# A nanobody against a MerR family regulator

A lone tryptophan, the only one in our target's sequence, sat on a helix with a serine beside it and a phenylalanine a turn away. The target was a MerR family transcriptional regulator from Priestia, and the binder was a nanobody facing that helix and a neighbouring one. Every structure here was modelled, and every binding outcome was predicted rather than measured.

Here is the target sequence: MENVLTIKEVANITGVSVHTLRYYEKIGLLSHIKRDENGYRQYCEGDLSWIAFLLRLRKTGMPMIQMKQFSDLRSQGNSTASSRRKLLEEHHSNVQEEIKELEGNLQEIQKKIAYYKELEKQ

And here is the starting nanobody: QLQLVESGGGLVQAGGSMRLSCAASGSISLDIMGWHRQAPGKQRELVAAIYEENTYYDDSVKGRFTISRDNTKNTVYLQMNSLKVEDTAVYYCARLSTRRVDGPWYWGQGTQVTVSS

A model of the two together, with the target as the first chain:
Amino acid sequence: MENVLTIKEVANITGVSVHTLRYYEKIGLLSHIKRDENGYRQYCEGDLSWIAFLLRLRKTGMPMIQMKQFSDLRSQGNSTASSRRKLLEEHHSNVQEEIKELEGNLQEIQKKIAYYKELEKQ
Amino acid sequence: QLQLVESGGGLVQAGGSMRLSCAASGSISLDIMGWHRQAPGKQRELVAAIYEENTYYDDSVKGRFTISRDNTKNTVYLQMNSLKVEDTAVYYCARLSTRRVDGPWYWGQGTQVTVSS
Repeated sequence: MENVLTIKEVANITGVSVHTLRYYEKIGLLSHIKRDENGYRQYCEGDLSWIAFLLRLRKTGMPMIQMKQFSDLRSQGNSTASSRRKLLEEHHSNVQEEIKELEGNLQEIQKKIAYYKELEKQ
Repeated sequence: QLQLVESGGGLVQAGGSMRLSCAASGSISLDIMGWHRQAPGKQRELVAAIYEENTYYDDSVKGRFTISRDNTKNTVYLQMNSLKVEDTAVYYCARLSTRRVDGPWYWGQGTQVTVSS
């Protein structure tokens, strides 16, 4: 037996605004959202799982275009599993490069901290 | 693979308090965690959920129940205050993994909460 959630409940759980959820549906990031007899959206467990995954992709910096590409491949079913994996591998590589850059920047900040510590002794 | 083990249920008088715990065998920091309940003859309903800094409560428990978690212990809690007879149900800890894009909730075995008048 599957529980259904309203758009307001999903918004409260995920921290995503009702406006943003409607926008995601309009641009095709969310598809096949069911409606009740009064036309109100009914989100199932799978929809919530998918929204949580999209939020993870956004939080790690995936561009909207790539998120849309992933979503389009997903809607085509299991035959695109390899293509979806390759998209995530590319994103993983991009995130690793950003981490390396931040680590280098952190080292430069550490050098500046050391310089000012020595300056304080003068 | 991930196991959820609930504890803390039992019998309590109306107006009382009870704290439920749910220990997970792995990391839950990136997941949506929730408590559902099922009263006899009724459908299972979502009572509370927590995801990062966001919490959700069903209207029937707002102000009385508090969900929290400790990611270092991989444990989720439900503090239940001002308990009512209507809160009598089996309470299930539930996890929605962000690693599966279409996955259902994963459930514990449940713990009985009985509120007597």

Numbering runs sequentially along each chain, with no antibody scheme. In the starting model, the binder's CDR2 lay over target E9, I13 and T14 and reached across to R56 and K59. CDR1 touched target I13, L48 and R56, while CDR3 followed the target helix from E45, past S49 and W50, to F53. A script chose the changes, always applying them to the best design so far.

## Charged patches and the edge of CDR2

Let's begin with E52W. Given this change, the binder was predicted to bind the target worse. Binder E52, in CDR2, had formed salt bridges with target R56 and K59, and with tryptophan there the model could not place the nanobody reliably. A large neutral ring was presumably a poor substitute for a carboxylate facing positive side chains.

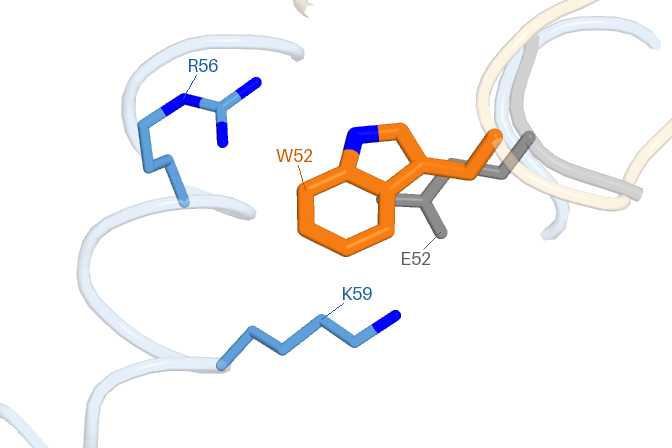
Binder change E52W is shown near target R56 and K59, with the old side chain gray, the new one orange and target residues blue. Here and below, any dashes link polar atoms that lie close in one sampled model; a bond that most other predictions lack is treated as absent in the text.

Predicted affinity following W105F turned out lower. Binder W105, in CDR3, had rested against target E45, and the variant had no dependable pose to inspect. Phenylalanine is still aromatic, so we might infer that the breadth of the indole, or its NH group, mattered.

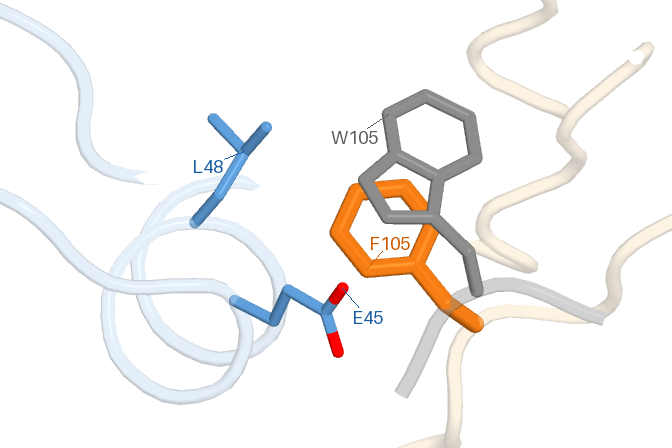
Binder change W105F is shown with target E45 and L48.

When L30D/N54Y was made, computed binding went down. Binder L30, in CDR1, had leaned on target R56, while binder N54, in CDR2, only grazed the target stretch from N12 to G15. One change swapped a hydrophobic side chain for an acid, and the other added a ring. With the placement uncertain, this variant alone could not separate their effects.

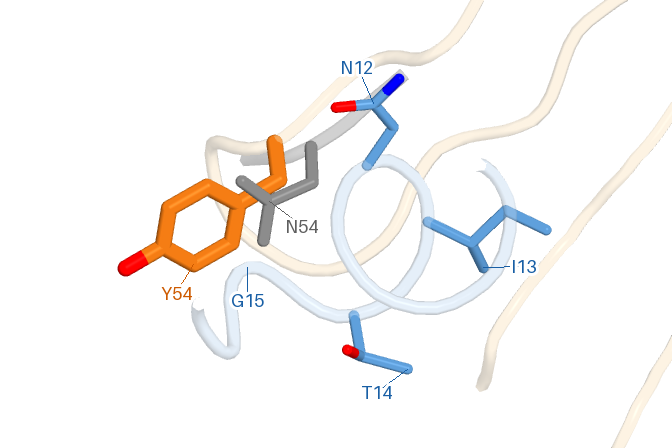
The binder's N54Y change is shown beside target N12, I13, T14 and G15.

Given N54Y by itself, the binder was expected to bind worse than the starting design, so the tyrosine was enough to do harm. Again no trustworthy complex emerged. The small asparagine had skimmed the end of a target helix at G15, and perhaps a bulky ring was hard to fit there.

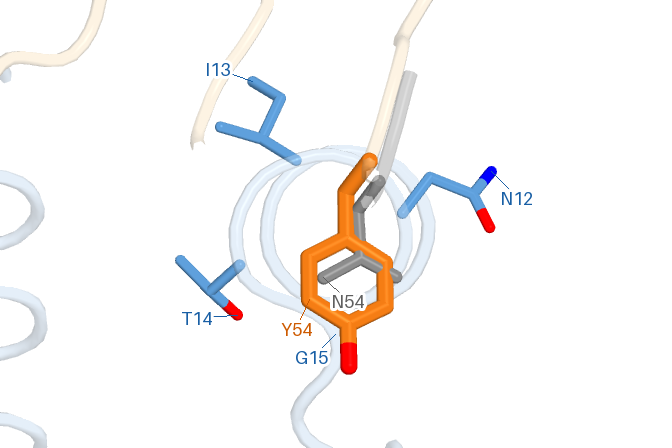
N54Y alone is shown on the binder, facing target N12 through G15.

## The hydrophobic surfaces at target W50, I13 and L48

Modelled affinity after V101I came out lower. Binder V101, in CDR3, had nestled against target W50 and F53, with a hydrogen bond between its backbone and that of W50. Isoleucine adds just one carbon, yet the nanobody no longer settled convincingly. That suggested a spot where shape counted for more than added hydrophobic surface.

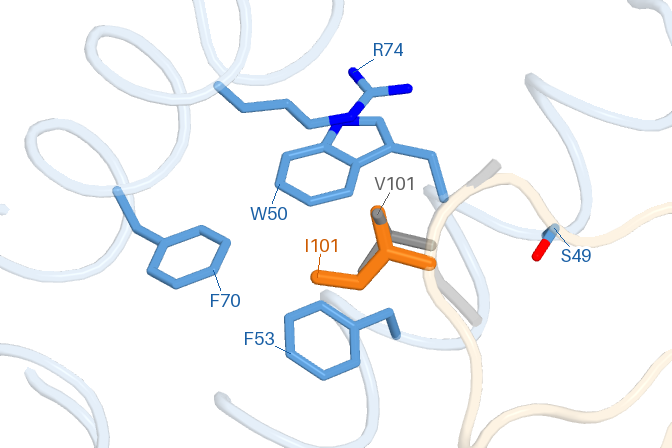
Binder change V101I is shown among target S49, W50, F53, F70 and R74.

With Y56T in the binder, predicted binding fell. This CDR2 tyrosine had covered target E9 and I13 and hydrogen bonded to E9. The variant's pose was unreliable, but a short, branched threonine probably could not span the same surface.

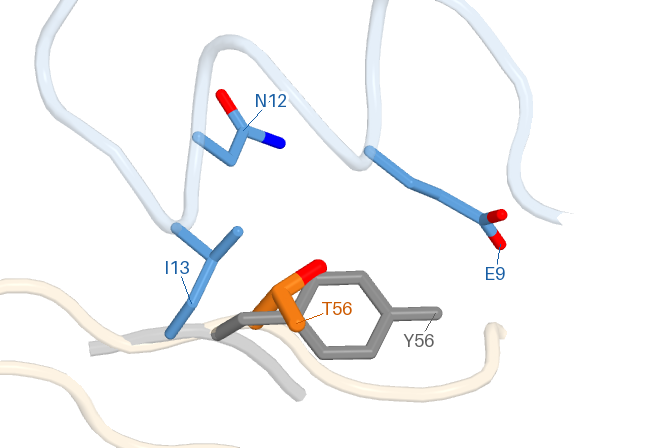
Binder change Y56T is shown with target E9, N12 and I13.

A binder given N54V/L96H was predicted to hold the target less well. Binder N54 had been peripheral, whereas L96, in CDR3, had sat against target L48 and S49. Putting polar histidine into a contact between leucines was a plausible cost, although the changes came together and left no clear pose to test that idea.

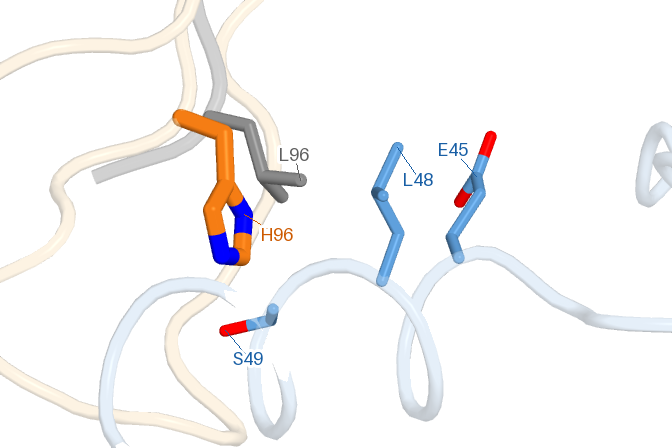
Binder change L96H is shown near target E45, L48 and S49, with the variant laid onto the earlier design's pose.

Computed affinity following E52W/V101I was lower. The variant gave up the acid facing target R56 and K59, enlarged the side chain facing target W50 and F53, and could not be placed with confidence. Each change had been unfavorable alone, and neither rescued the other. The starting nanobody remained the best design so far.

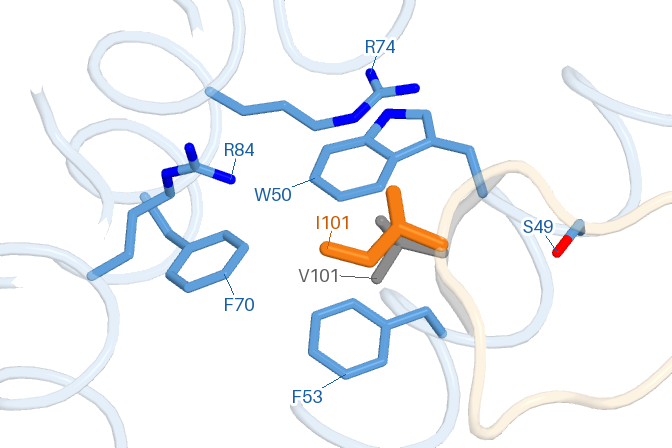
The binder's V101I change is shown with target S49, W50, F53, F70, R74 and R84.

## CDR3 along the target helix

When R99S was made, predicted binding went up. Neither arginine nor serine at this binder position kept a steady contact with the target, so the differences lay elsewhere. Binder Y51 gained contact with target A52, binder L96 traded target S49 for E45, and binder R100 lost its backbone hydrogen bond to S49.

These contacts did not clearly explain the gain. Removing a long, charged side chain may have let the loop sit differently. R99S was carried forward.

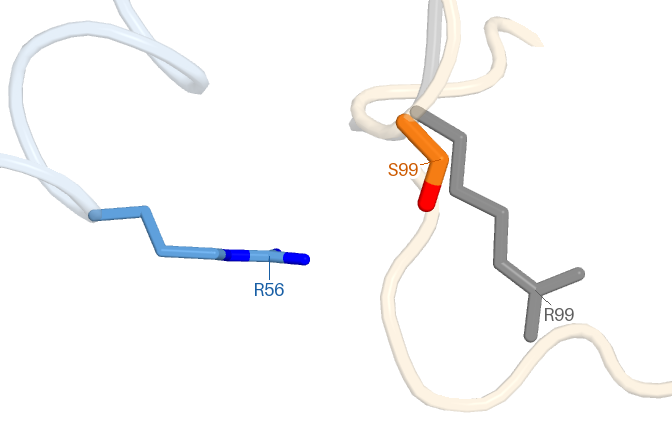
Binder change R99S is shown with target R56.

Given T98A/W105F on top of that, the binder was expected to bind far worse. In the best design so far, binder T98 touched target A52 and hydrogen bonded to R56, while binder W105 lay against target E45. Alanine removed the hydroxyl, phenylalanine shrank the ring, and no reliable pose remained. W105F had already hurt in the starting design, but the share belonging to T98A was unknown.

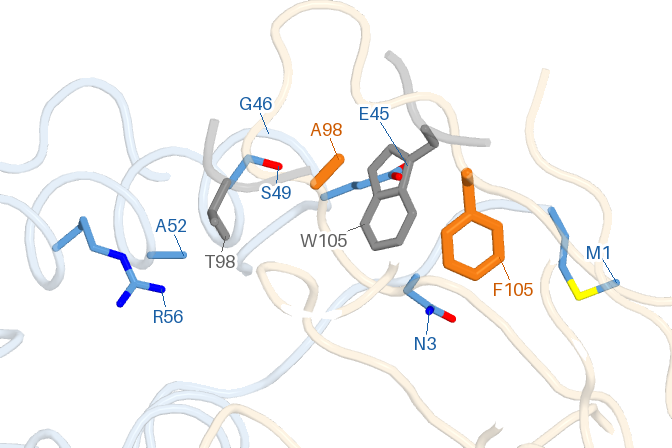
Binder changes T98A/W105F are shown with target residues including E45, S49, A52 and R56.

Predicted affinity following V101P turned out higher. In the model carrying R99S, binder V101 had lost its original seat and merely brushed target R74. Proline returned to target W50 and F53, with backbone hydrogen bonds to S49 and to the backbone of W50. The backbones of binder R100 and G103 also bonded to target S49, and binder L96 shifted back from E45 to S49. In exchange, binder Y51 left target A52, and binder S97 lost its backbone bond to S49.

Why might proline suit a position where isoleucine had not? Its compact ring can lie against aromatic side chains while restricting the backbone, which may have held CDR3 in a shape matching the helix. V101P was kept.

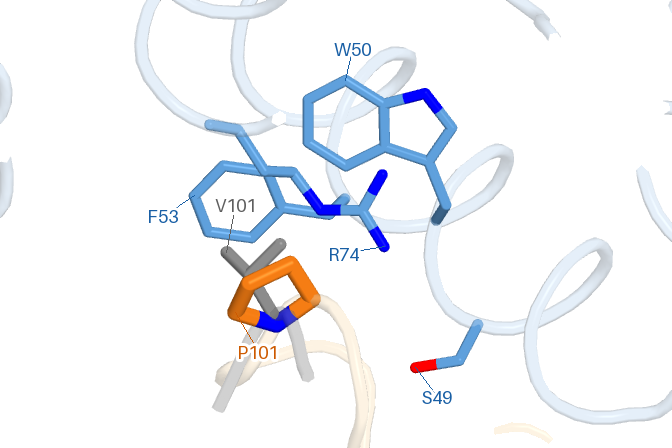
Binder change V101P is shown with target S49, W50, F53 and R74.

Once P104K was made, modelled binding rose. Binder P104 had made no lasting contact, but the lysine lay along target E45. Backbone hydrogen bonds also appeared from binder S97 to target S49 and from binder W105 to E45. A long, positive side chain is a natural neighbour for glutamate, and losing this proline may also have freed the backbone to approach. P104K joined the best design so far.

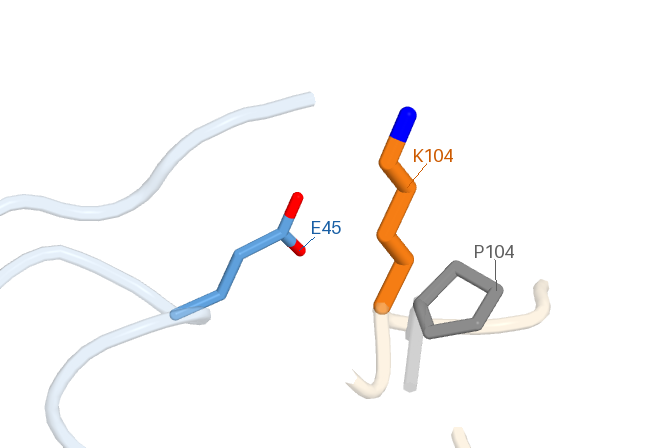
Binder change P104K is shown beside target E45.

## The charges around the rim

Given E52D, the binder was predicted to bind about as well as before. In these models, neither the glutamate nor the shorter aspartate at binder position 52 engaged the target steadily. The change preserved the charge and had no firm contact to disturb, which probably explained the lack of effect. It was not adopted.

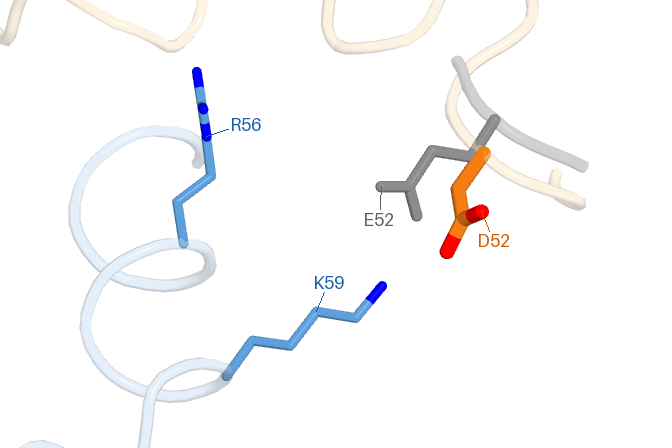
Binder change E52D is shown with target R56 and K59.

Computed affinity following L30D/N54Q was essentially unchanged. Binder D30 kept the leucine's contact with target R56 and added a salt bridge, while the longer Q54 settled against target G15. Elsewhere, binder S97 lost its backbone bond to target S49. An exposed salt bridge often does little more than repay the cost of displacing water, and that may have happened here. Neither change was kept.

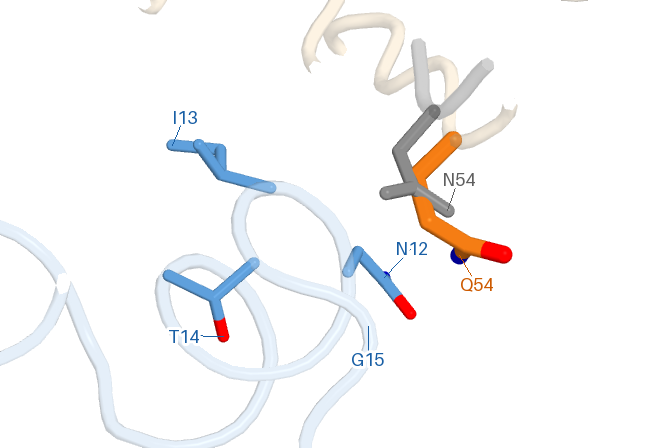
The binder's N54Q change is shown near target N12, I13, T14 and G15.

When W105K was made, predicted binding dropped. The lysine stayed against target E45 and formed a salt bridge with it, but the backbone hydrogen bond from position 105 disappeared, as did binder K104's contact with E45. A close approach of like charges, binder D58 and target E9, also went away, without offsetting the loss. Taken with W105F, this suggested that the indole supplied a fit that neither a smaller ring nor a complementary charge replaced. W105 stayed.

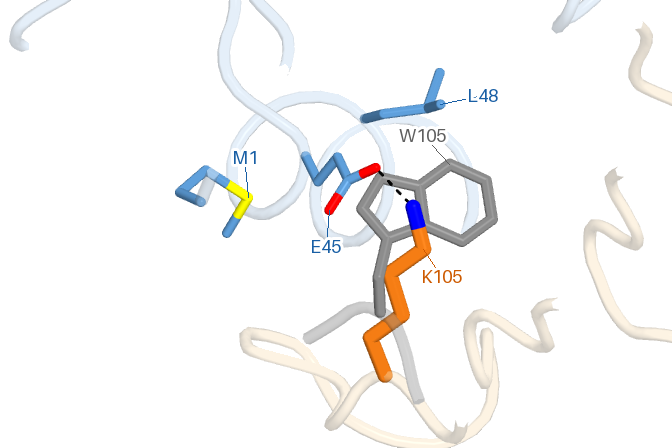
Binder change W105K is shown with target M1, E45 and L48.

## CDR2 and CDR3 across the two helices

Given Y56L/T98S, the binder was expected to bind better. Binder L56 gave up the tyrosine's hydrogen bond to target E9, but still covered E9 and I13 and now reached L5. Binder S98 stayed against target A52 without the threonine's hydrogen bond to R56. Around them, binder Y51 and N54 closed onto target I13 as binder I32 left it, binder L96 gained target E45, and binder D58 was no longer close to target E9.

So hydrogen bonds were lost while the prediction improved. Leucine may have offered hydrophobic reach that threonine lacked at position 56, while letting CDR2 gather around target I13. Neither change was tried alone, so the credit belonged to the pair, and both were carried forward.

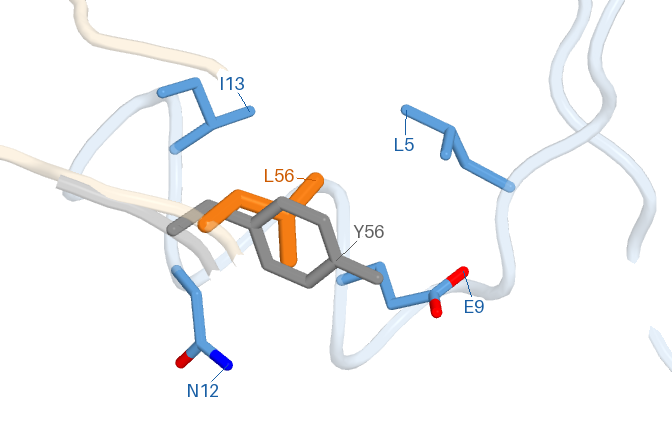
The binder's Y56L change is shown with target L5, E9, N12 and I13.

Predicted affinity following E52D in this new background turned out about the same. This time binder E52 had a salt bridge to target K59, and aspartate preserved it. The flexible lysine could apparently meet an acid of either length. E52 was retained.

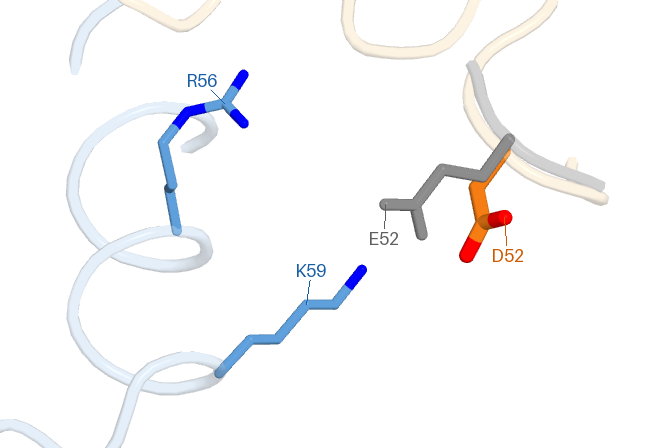
The E52D change is shown on the binder, opposite target R56 and K59.

With G103P in the binder, computed binding went down. Binder G103 had made a backbone hydrogen bond to target S49, and proline replaced it with simple contact against G46 and S49. Binder S98 gained target F53, but binder R100 lost its backbone bond to S49 and binder P101 came away from target W50. Proline has no backbone NH and cannot adopt many of glycine's angles, so it probably distorted this part of the loop. G103 stayed.

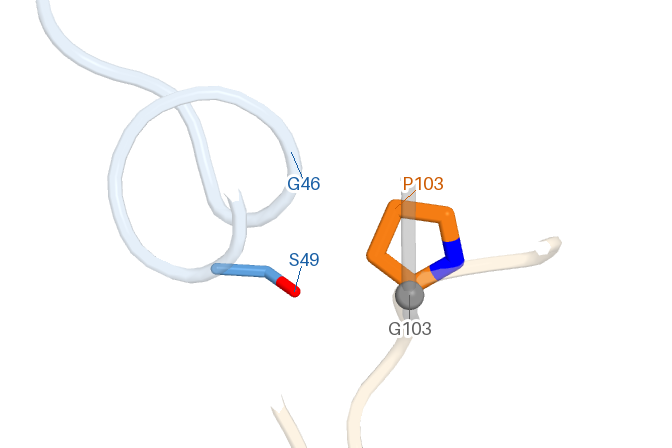
Binder change G103P is shown with target G46 and S49.

## The interface as a whole

The best design overall carried Y56L/T98S/R99S/V101P/P104K. It was predicted to bind far better than the starting nanobody, although confidence in its modelled interface was only moderate.

Here is its sequence: QLQLVESGGGLVQAGGSMRLSCAASGSISLDIMGWHRQAPGKQRELVAAIYEENTLYDDSVKGRFTISRDNTKNTVYLQMNSLKVEDTAVYYCARLSSSRPDGKWYWGQGTQVTVSS

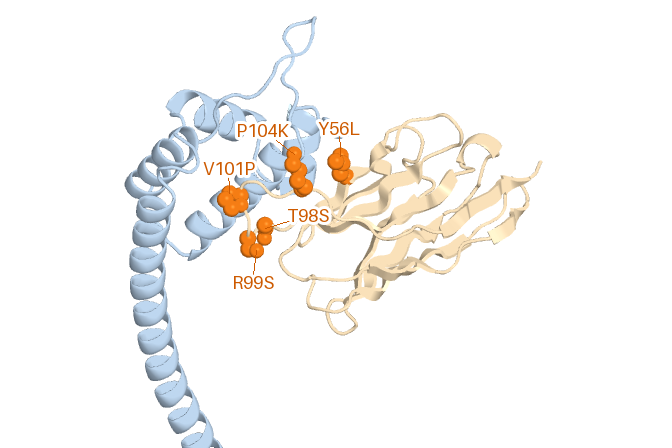
The whole final complex is shown with the target pale blue, the binder pale orange and the side chains that differ from the start as orange spheres.

So what did this target want? Along the helix bearing target W50, the predictions favored a CDR3 whose backbone could hydrogen bond to S49, through binder S97, R100 and G103. They favored a compact proline at binder position 101 against target W50 and F53, and a lysine at 104, which in the final model formed a salt bridge with target E45. Binder W105 lay against that same glutamate, L96 covered target L48, and a small serine at 98 met target A52. Serine was also preferred to arginine at binder position 99, without any steady contact.

On the neighbouring helix, the predictions favored hydrophobic cover for target L5 and I13, supplied by binder L56 with A49, Y51 and N54 gathered at I13. Facing target K59, either acid served at binder position 52.

The things to avoid in the binder, by these predictions, were bulky rings at 52 and 54, a short threonine at 56, isoleucine at 101, proline at 103, and phenylalanine or lysine at 105. A new salt bridge was not sufficient by itself, and the favored designs appeared to be those whose loops fitted the helices as a whole.